# Designing an antibody Fv against a cupin domain-containing protein

Our target is a cupin domain-containing protein from Actinomycetes: MRTLALRGGARVAVVPAEWCDAFGVVIRGRVQLELRDSEPGPILGRGAGFWLRGTGVRALRNPGRRTAKVRVVTPGPARSPASRGTL

Our starting Fv, numbered sequentially along each chain: VH: QVQLQQSGPRLVRPSQTLSLTCAISGDTSTFKVLEWSWIRQSPSRGLEWLGRTHPMFLPSNKYAVSVESRITVNPDTSRNQFTLQLNSVTPEDTALYYCARNRYTYTLSSYLGYWGQGTLVTVSS VL: QSALTQPASVSGSPGQSITISCTGTSSNNIGGYSVHWYQQHPDKAPKVLLYENSKRPSGVSSRFSGSKSGNTASLTISGLQAEDQADYHCQSYDSSGNAVFGGGTKLTVL

Everything we say about structures and binding comes from computed predictions, with nothing measured.

## The heavy-chain loops

We begin by swapping heavy-chain valine 33 to alanine, in CDR-H1, and the antibody is predicted to bind more readily. Valine rests against target Leu35 and Thr55, whereas alanine only grazes that patch. Perhaps the smaller side chain lets the surrounding loops settle better. This candidate becomes the parent, the design we build on and compare against.

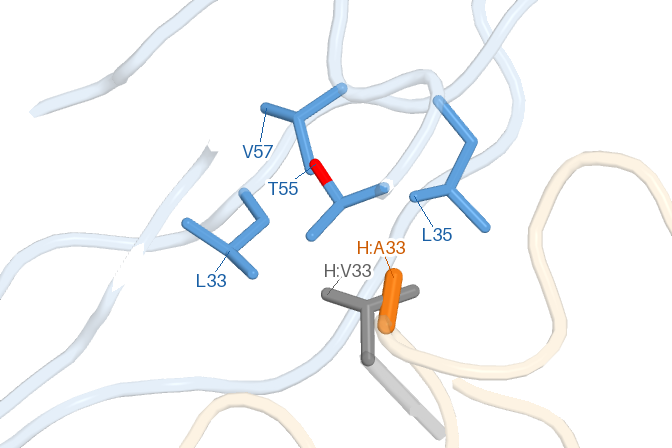
Heavy-chain valine 33 to alanine near target Leu33, Leu35, Thr55 and Val57, with the old side chain gray, the new orange and the target blue. Dashes in these pictures mark polar contacts in a single prediction; the discussion ignores those that don't recur across predictions.

Next come heavy-chain tyrosine 104 to methionine, threonine 105 to leucine and leucine 108 to valine, all in CDR-H3. Estimated affinity is far below the parent's. The original residues respectively cover target Pro40 through Pro42, make a backbone hydrogen bond to Gln32, and contact Ile43 and Pro63. The candidate cannot be placed reliably, and we cannot single out a swap.

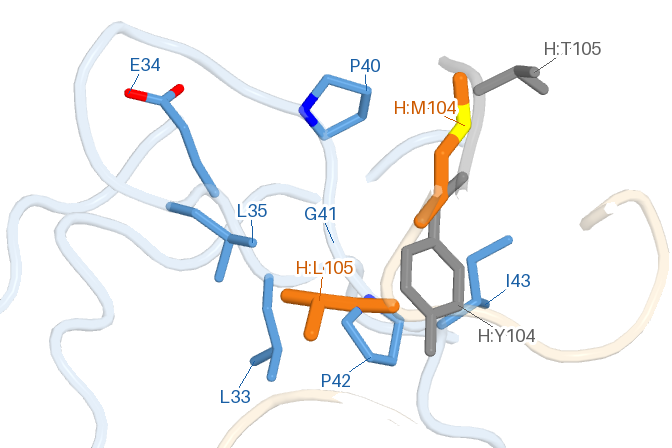
Heavy-chain tyrosine 104 to methionine and threonine 105 to leucine, overlaid on the parent's pose near target Pro40 through Ile43.

Swapping heavy-chain aspartate 27 to glycine, phenylalanine 57 to aspartate and leucine 58 to valine is expected to strongly disfavor complex formation. In the parent, heavy-chain Asp27 has no steady partner, while the two CDR-H2 residues cover target Leu44, Phe50 and Phe23. A charge may suit that oily patch poorly, but we have no dependable new pose to inspect.

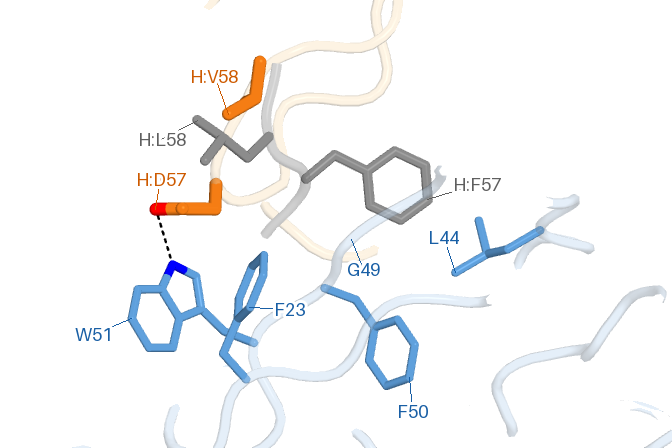
Heavy-chain phenylalanine 57 to aspartate and leucine 58 to valine near target Phe23, Leu44 and Phe50.

## Around target Trp51

Take heavy-chain methionine 56 to leucine, in CDR-H2: the modelled antibody binds far less readily. Methionine touches target Leu33, Phe50, Trp51 and Thr55. Leucine trades the first two for Leu52, and the loop loses its backbone hydrogen bonds to target Trp51 and Gly49. In this parent, a flexible, unbranched side chain seems to fit better.

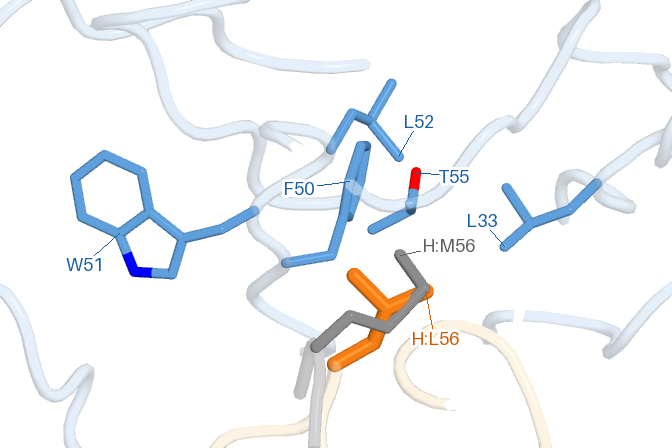
Heavy-chain methionine 56 to leucine near target Leu33, Phe50 and Trp51.

With heavy-chain threonine 30 to arginine, methionine 56 to valine and threonine 105 to leucine, estimated affinity is close to the parent's. Valine gives up most of methionine's contacts, but arginine forms salt bridges with target Asp37 and Glu39, despite the like charge of Arg36 nearby. Leucine retains the backbone bond to target Gln32. Gains and losses may cancel, and we keep the parent.

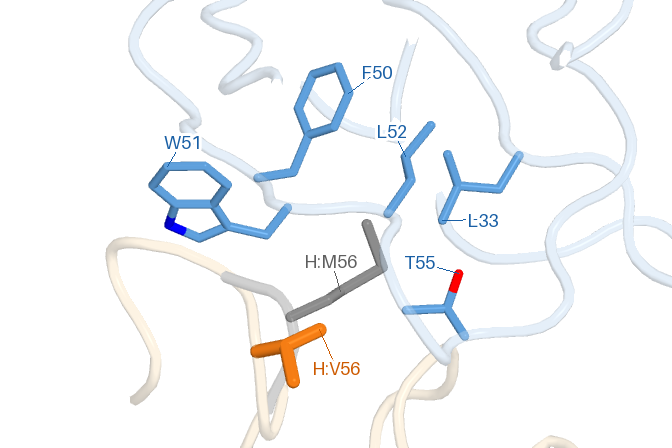
Heavy-chain methionine 56 to valine near target Phe50, Trp51 and Thr55.

## Along target Pro40 to Ile43

Heavy-chain tyrosine 104 to threonine is predicted to strongly disfavor complex formation. No reliable pose emerges. Tyrosine lies over target Pro40, Gly41 and Pro42, and aromatic rings pack well against prolines, so this parent may depend on that broad contact.

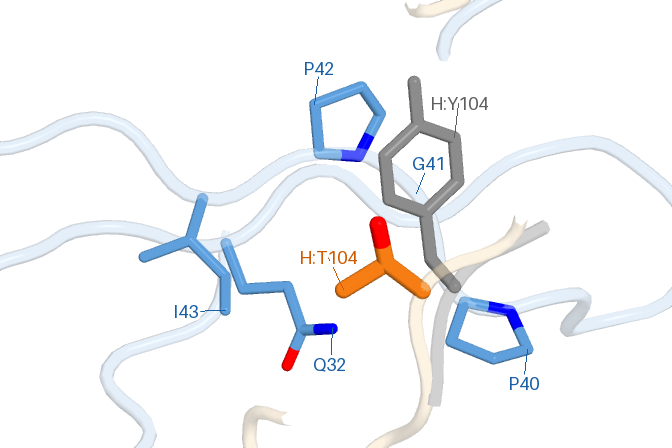
Heavy-chain tyrosine 104 to threonine near target Pro40, Gly41 and Pro42.

What about heavy-chain tyrosine 104 to glutamate? The antibody is expected to bind far less readily. Glutamate reaches the same target residues, but its charge is probably a poor match for nonpolar proline rings. Heavy-chain Met56 also stops packing against target Trp51.

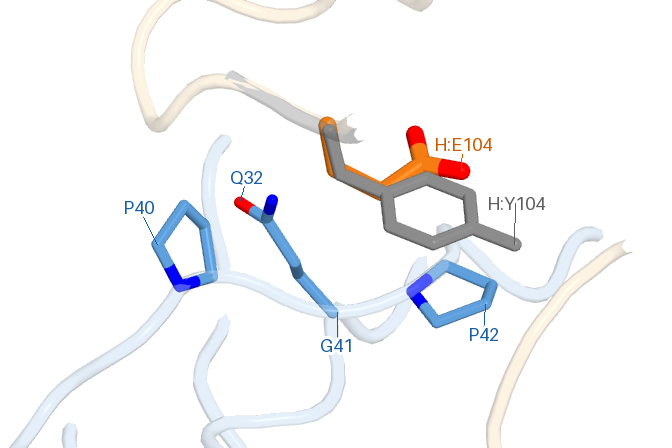
Heavy-chain tyrosine 104 to glutamate near target Pro40, Gly41 and Pro42.

Now we combine heavy-chain histidine 54 to leucine, arginine 103 to lysine and tyrosine 106 to arginine. Estimated affinity is higher than the parent's. Leucine keeps histidine's contact with target Pro42, plausibly a good nonpolar match, while position 103 still has no steady partner. Arginine retains tyrosine's contact with target Pro40 and hydrogen bond to the Ser38 backbone, but leaves Gln32 and Arg61. We cannot divide the credit, and all three swaps enter the parent.

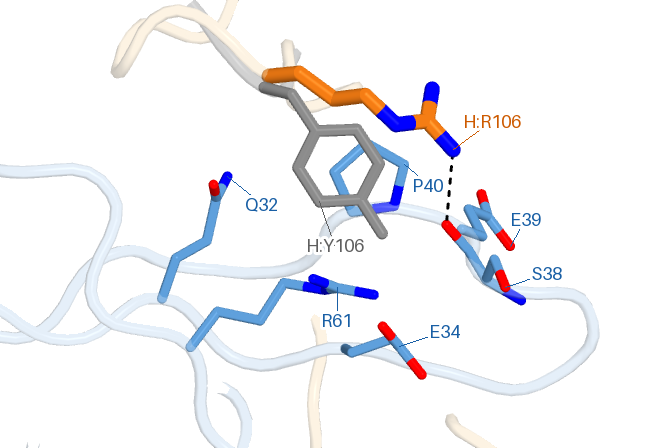
Heavy-chain tyrosine 106 to arginine near target Gln32, Ser38, Pro40 and Arg61.

Together, heavy-chain tyrosine 104 to leucine, threonine 105 to proline and leucine 108 to lysine are computed to strongly disfavor the complex. Without a trustworthy pose, we can only suggest reasons: the aromatic ring is gone, proline may disrupt the backbone bond to target Gln32, and lysine brings charge toward target Ile43 and Pro63.

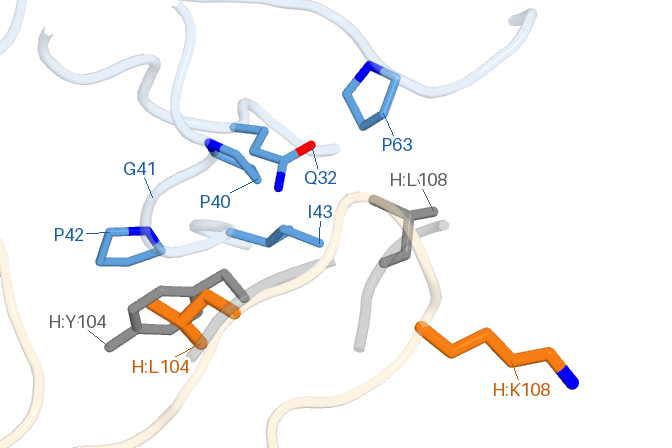
Heavy-chain tyrosine 104 to leucine and leucine 108 to lysine near target Pro40, Ile43 and Pro63.

Change heavy-chain glutamate 35 to tyrosine, in CDR-H1, and the antibody is predicted to bind less readily. Glutamate has no steady contact in this parent. Tyrosine reaches target Pro42, while heavy-chain Met56 loses target Val57, so the added bulk may unsettle its neighbors.

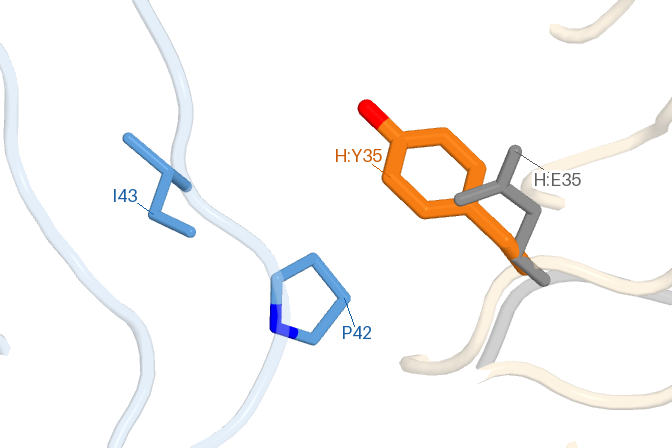
Heavy-chain glutamate 35 to tyrosine near target Pro42 and Ile43.

For heavy-chain leucine 108 to isoleucine, estimated affinity is near the parent's. Both side chains meet target Ile43 and Pro63, and isoleucine adds Arg30. This spot apparently accepts either hydrophobic shape, and the parent stays.

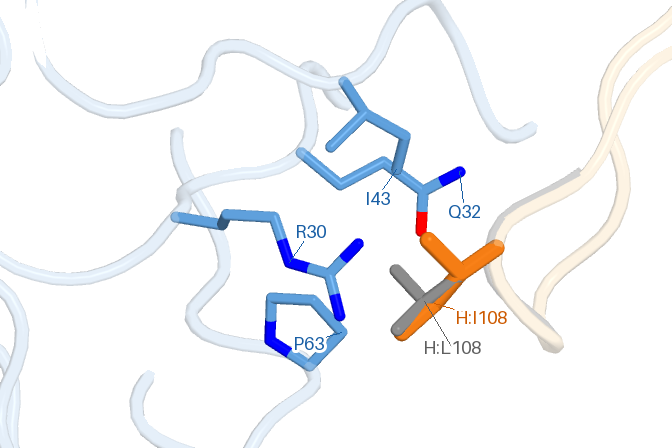
Heavy-chain leucine 108 to isoleucine near target Arg30, Ile43 and Pro63.

## The target's Thr55 loop and nearby strands

Heavy-chain serine 29 to lysine, in CDR-H1, is expected to leave complex formation essentially unaffected. Both only brush target Gly54 through Gly56, and serine's contact with target Arg36 is faint here, so little seems to be at stake. We retain serine.

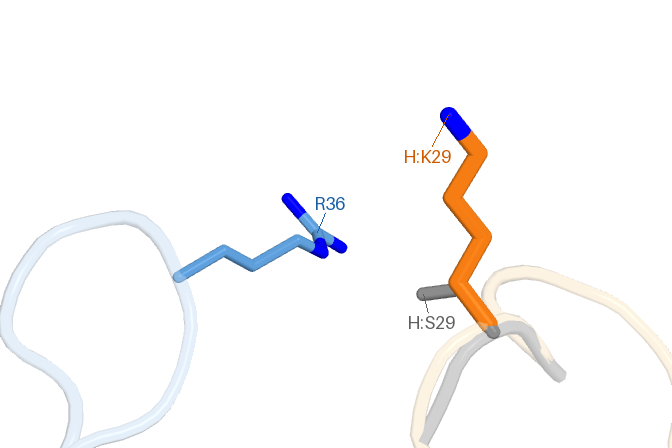
Heavy-chain serine 29 to lysine near target Arg36.

With heavy-chain leucine 54 to valine, methionine 56 to tryptophan and tyrosine 104 to asparagine, the modelled antibody binds far less readily. Valine still meets target Pro42. Tryptophan gains target Arg53 but loses Leu33 and Phe50, and asparagine loses target Pro42. Reduced nonpolar packing is a plausible cause.

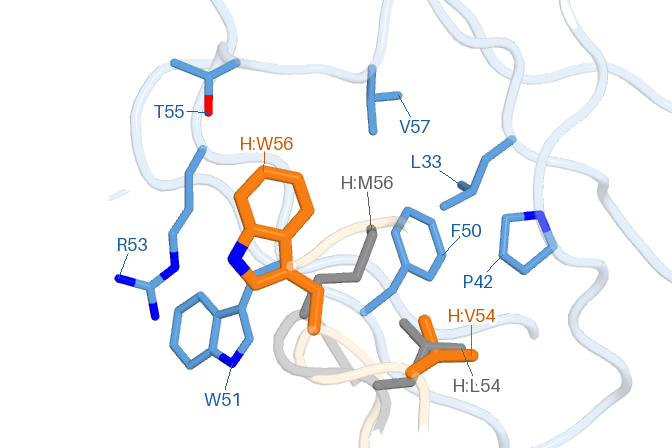
Heavy-chain methionine 56 to tryptophan and leucine 54 to valine near target Pro42, Trp51 and Arg53.

Consider heavy-chain threonine 30 to asparagine, methionine 56 to leucine and tyrosine 104 to threonine. Estimated affinity is close to that of the parent, which we keep. Asparagine loses target Gly56, leucine packs less widely, and threonine leaves both target prolines. However, the backbone bond to target Trp51 survives, and heavy-chain Phe57 and Leu58 gain contacts. Two of these swaps fare badly alone in an earlier parent, so context matters in ways the contacts do not fully explain.

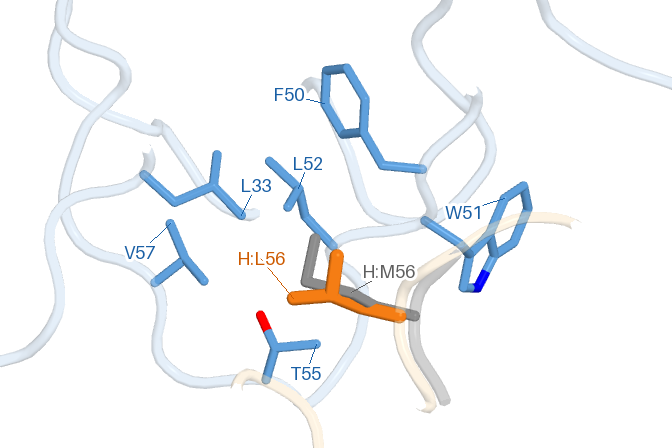
Heavy-chain methionine 56 to leucine near target Leu33, Trp51 and Thr55.

Heavy-chain lysine 32 to histidine, phenylalanine 57 to proline and leucine 58 to isoleucine are together predicted to strongly disfavor complex formation. Histidine adds a hydrogen bond to target Gly54, but proline trades target Leu44 for Trp51, and isoleucine loses steady contact. The backbone bonds to target Gly49 and Trp51 both vanish, perhaps because proline reshapes CDR-H2.

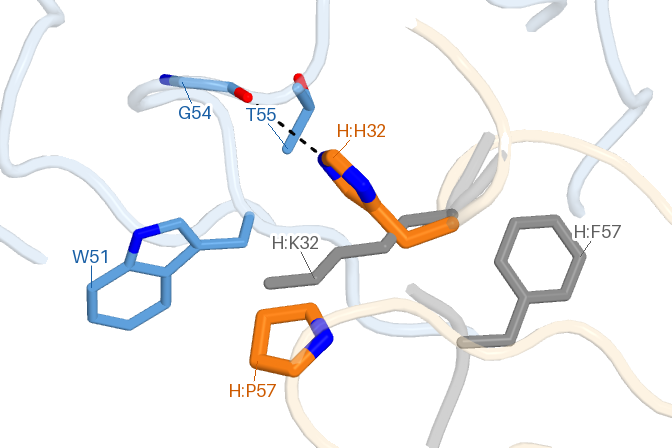
Heavy-chain phenylalanine 57 to proline and lysine 32 to histidine near target Trp51, Gly54 and Thr55, with the parent overlaid on the new pose.

Swap heavy-chain methionine 56 to phenylalanine, tyrosine 104 to threonine and leucine 108 to glycine, and the antibody is expected to bind far less readily. Phenylalanine shifts from target Thr55 and Val57 toward Pro42 and Leu44. Threonine misses target Pro40, while glycine loses target Pro63 and only skims Ile43. These losses may add up.

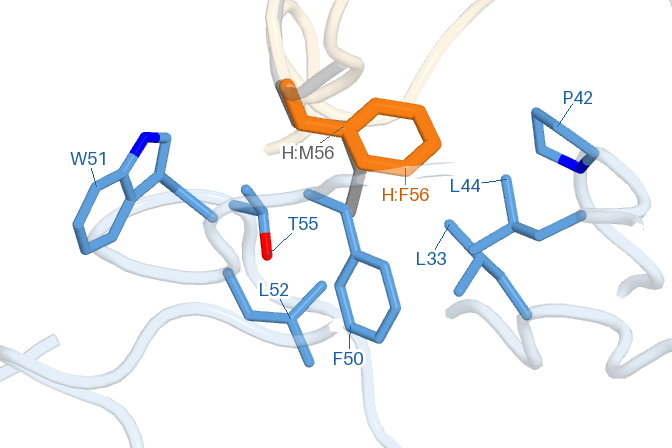
Heavy-chain methionine 56 to phenylalanine near target Leu33, Pro42, Leu44 and Phe50.

For heavy-chain phenylalanine 57 to serine, estimated affinity exceeds the parent's. Serine gives up target Leu44 and merely grazes Gly49 and Phe50. Packing against target Trp51 also goes, as does a salt bridge from heavy-chain Arg101 to target Glu39. The contacts do not explain the gain, but this becomes our parent.

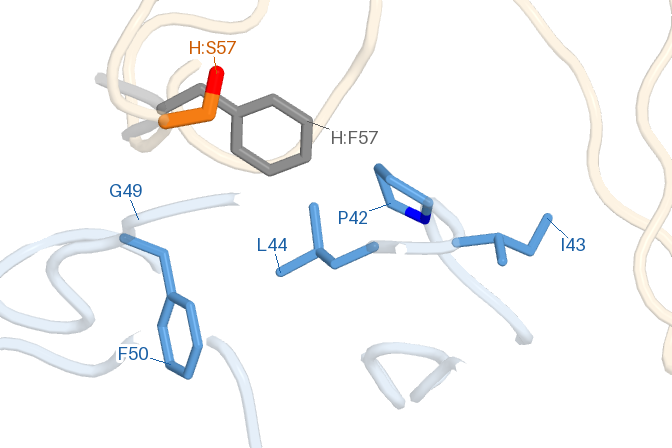
Heavy-chain phenylalanine 57 to serine near target Leu44, Gly49 and Phe50.

Combining heavy-chain aspartate 27 to tyrosine, threonine 30 to asparagine and tyrosine 104 to leucine is computed to disfavor complex formation. Target Arg36 loses both its salt bridge with heavy-chain Asp27 and its hydrogen bond with heavy-chain Ser29. Asparagine loosens the contact with target Gly56, and leucine misses target Pro40. Any of these could contribute.

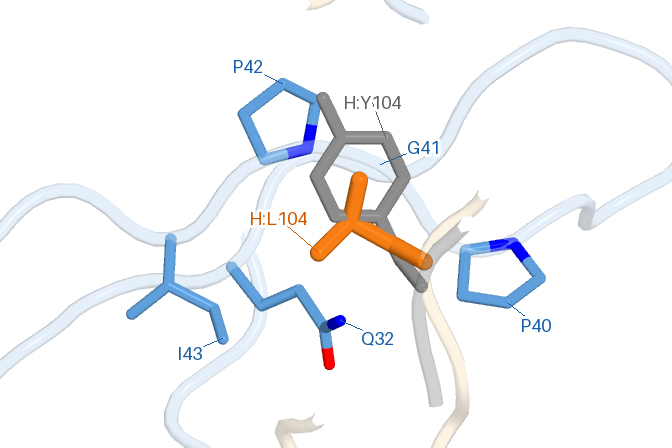
Heavy-chain tyrosine 104 to leucine near target Pro40, Gly41 and Pro42.

## The whole interface

Our best design is predicted to bind far better than the start. It carries heavy-chain Ala33, Leu54, Ser57, Lys103 and Arg106, with the light-chain sequence unchanged.

Here is its sequence: VH: QVQLQQSGPRLVRPSQTLSLTCAISGDTSTFKALEWSWIRQSPSRGLEWLGRTLPMSLPSNKYAVSVESRITVNPDTSRNQFTLQLNSVTPEDTALYYCARNKYTRTLSSYLGYWGQGTLVTVSS VL: QSALTQPASVSGSPGQSITISCTGTSSNNIGGYSVHWYQQHPDKAPKVLLYENSKRPSGVSSRFSGSKSGNTASLTISGLQAEDQADYHCQSYDSSGNAVFGGGTKLTVL

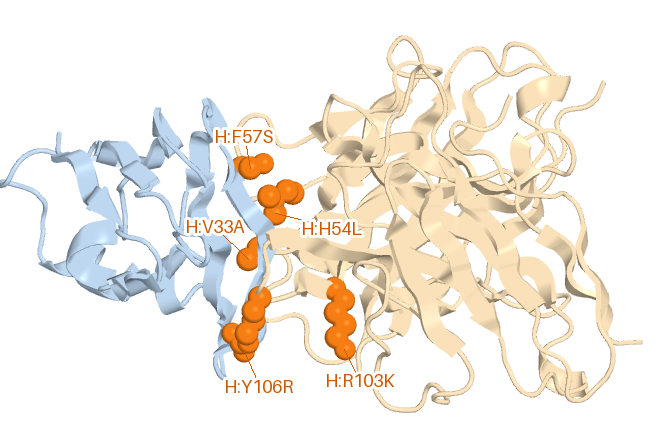
The final complex, with the target pale blue, the antibody pale orange and the changed side chains as orange spheres.

So what does this target want? The predictions favor heavy-chain loops that combine nonpolar packing with backbone hydrogen bonds. In CDR-H2, that means flexible Met56 against target Leu33 and Phe50, and hydrophobic Leu58 against target Phe23, their backbones bonded to target Trp51 and Gly49. In CDR-H3, it means aromatic Tyr104 over the target's prolines, a backbone bond from position 105 to target Gln32, and leucine or isoleucine at 108.

Around that core, the predictions favor small side chains, alanine at heavy-chain 33 and serine at 57. They also accommodate heavy-chain Leu54 at target Pro42, heavy-chain Arg106 at target Ser38, and heavy-chain Asp27 facing target Arg36.

They argue against tyrosine at heavy-chain 35, glutamate at 104 and, in most settings, replacing heavy-chain Met56 or Tyr104. With less certainty, because those swaps come in groups, they also discourage proline at heavy-chain 57 or 105, aspartate at 57, and lysine or glycine at 108.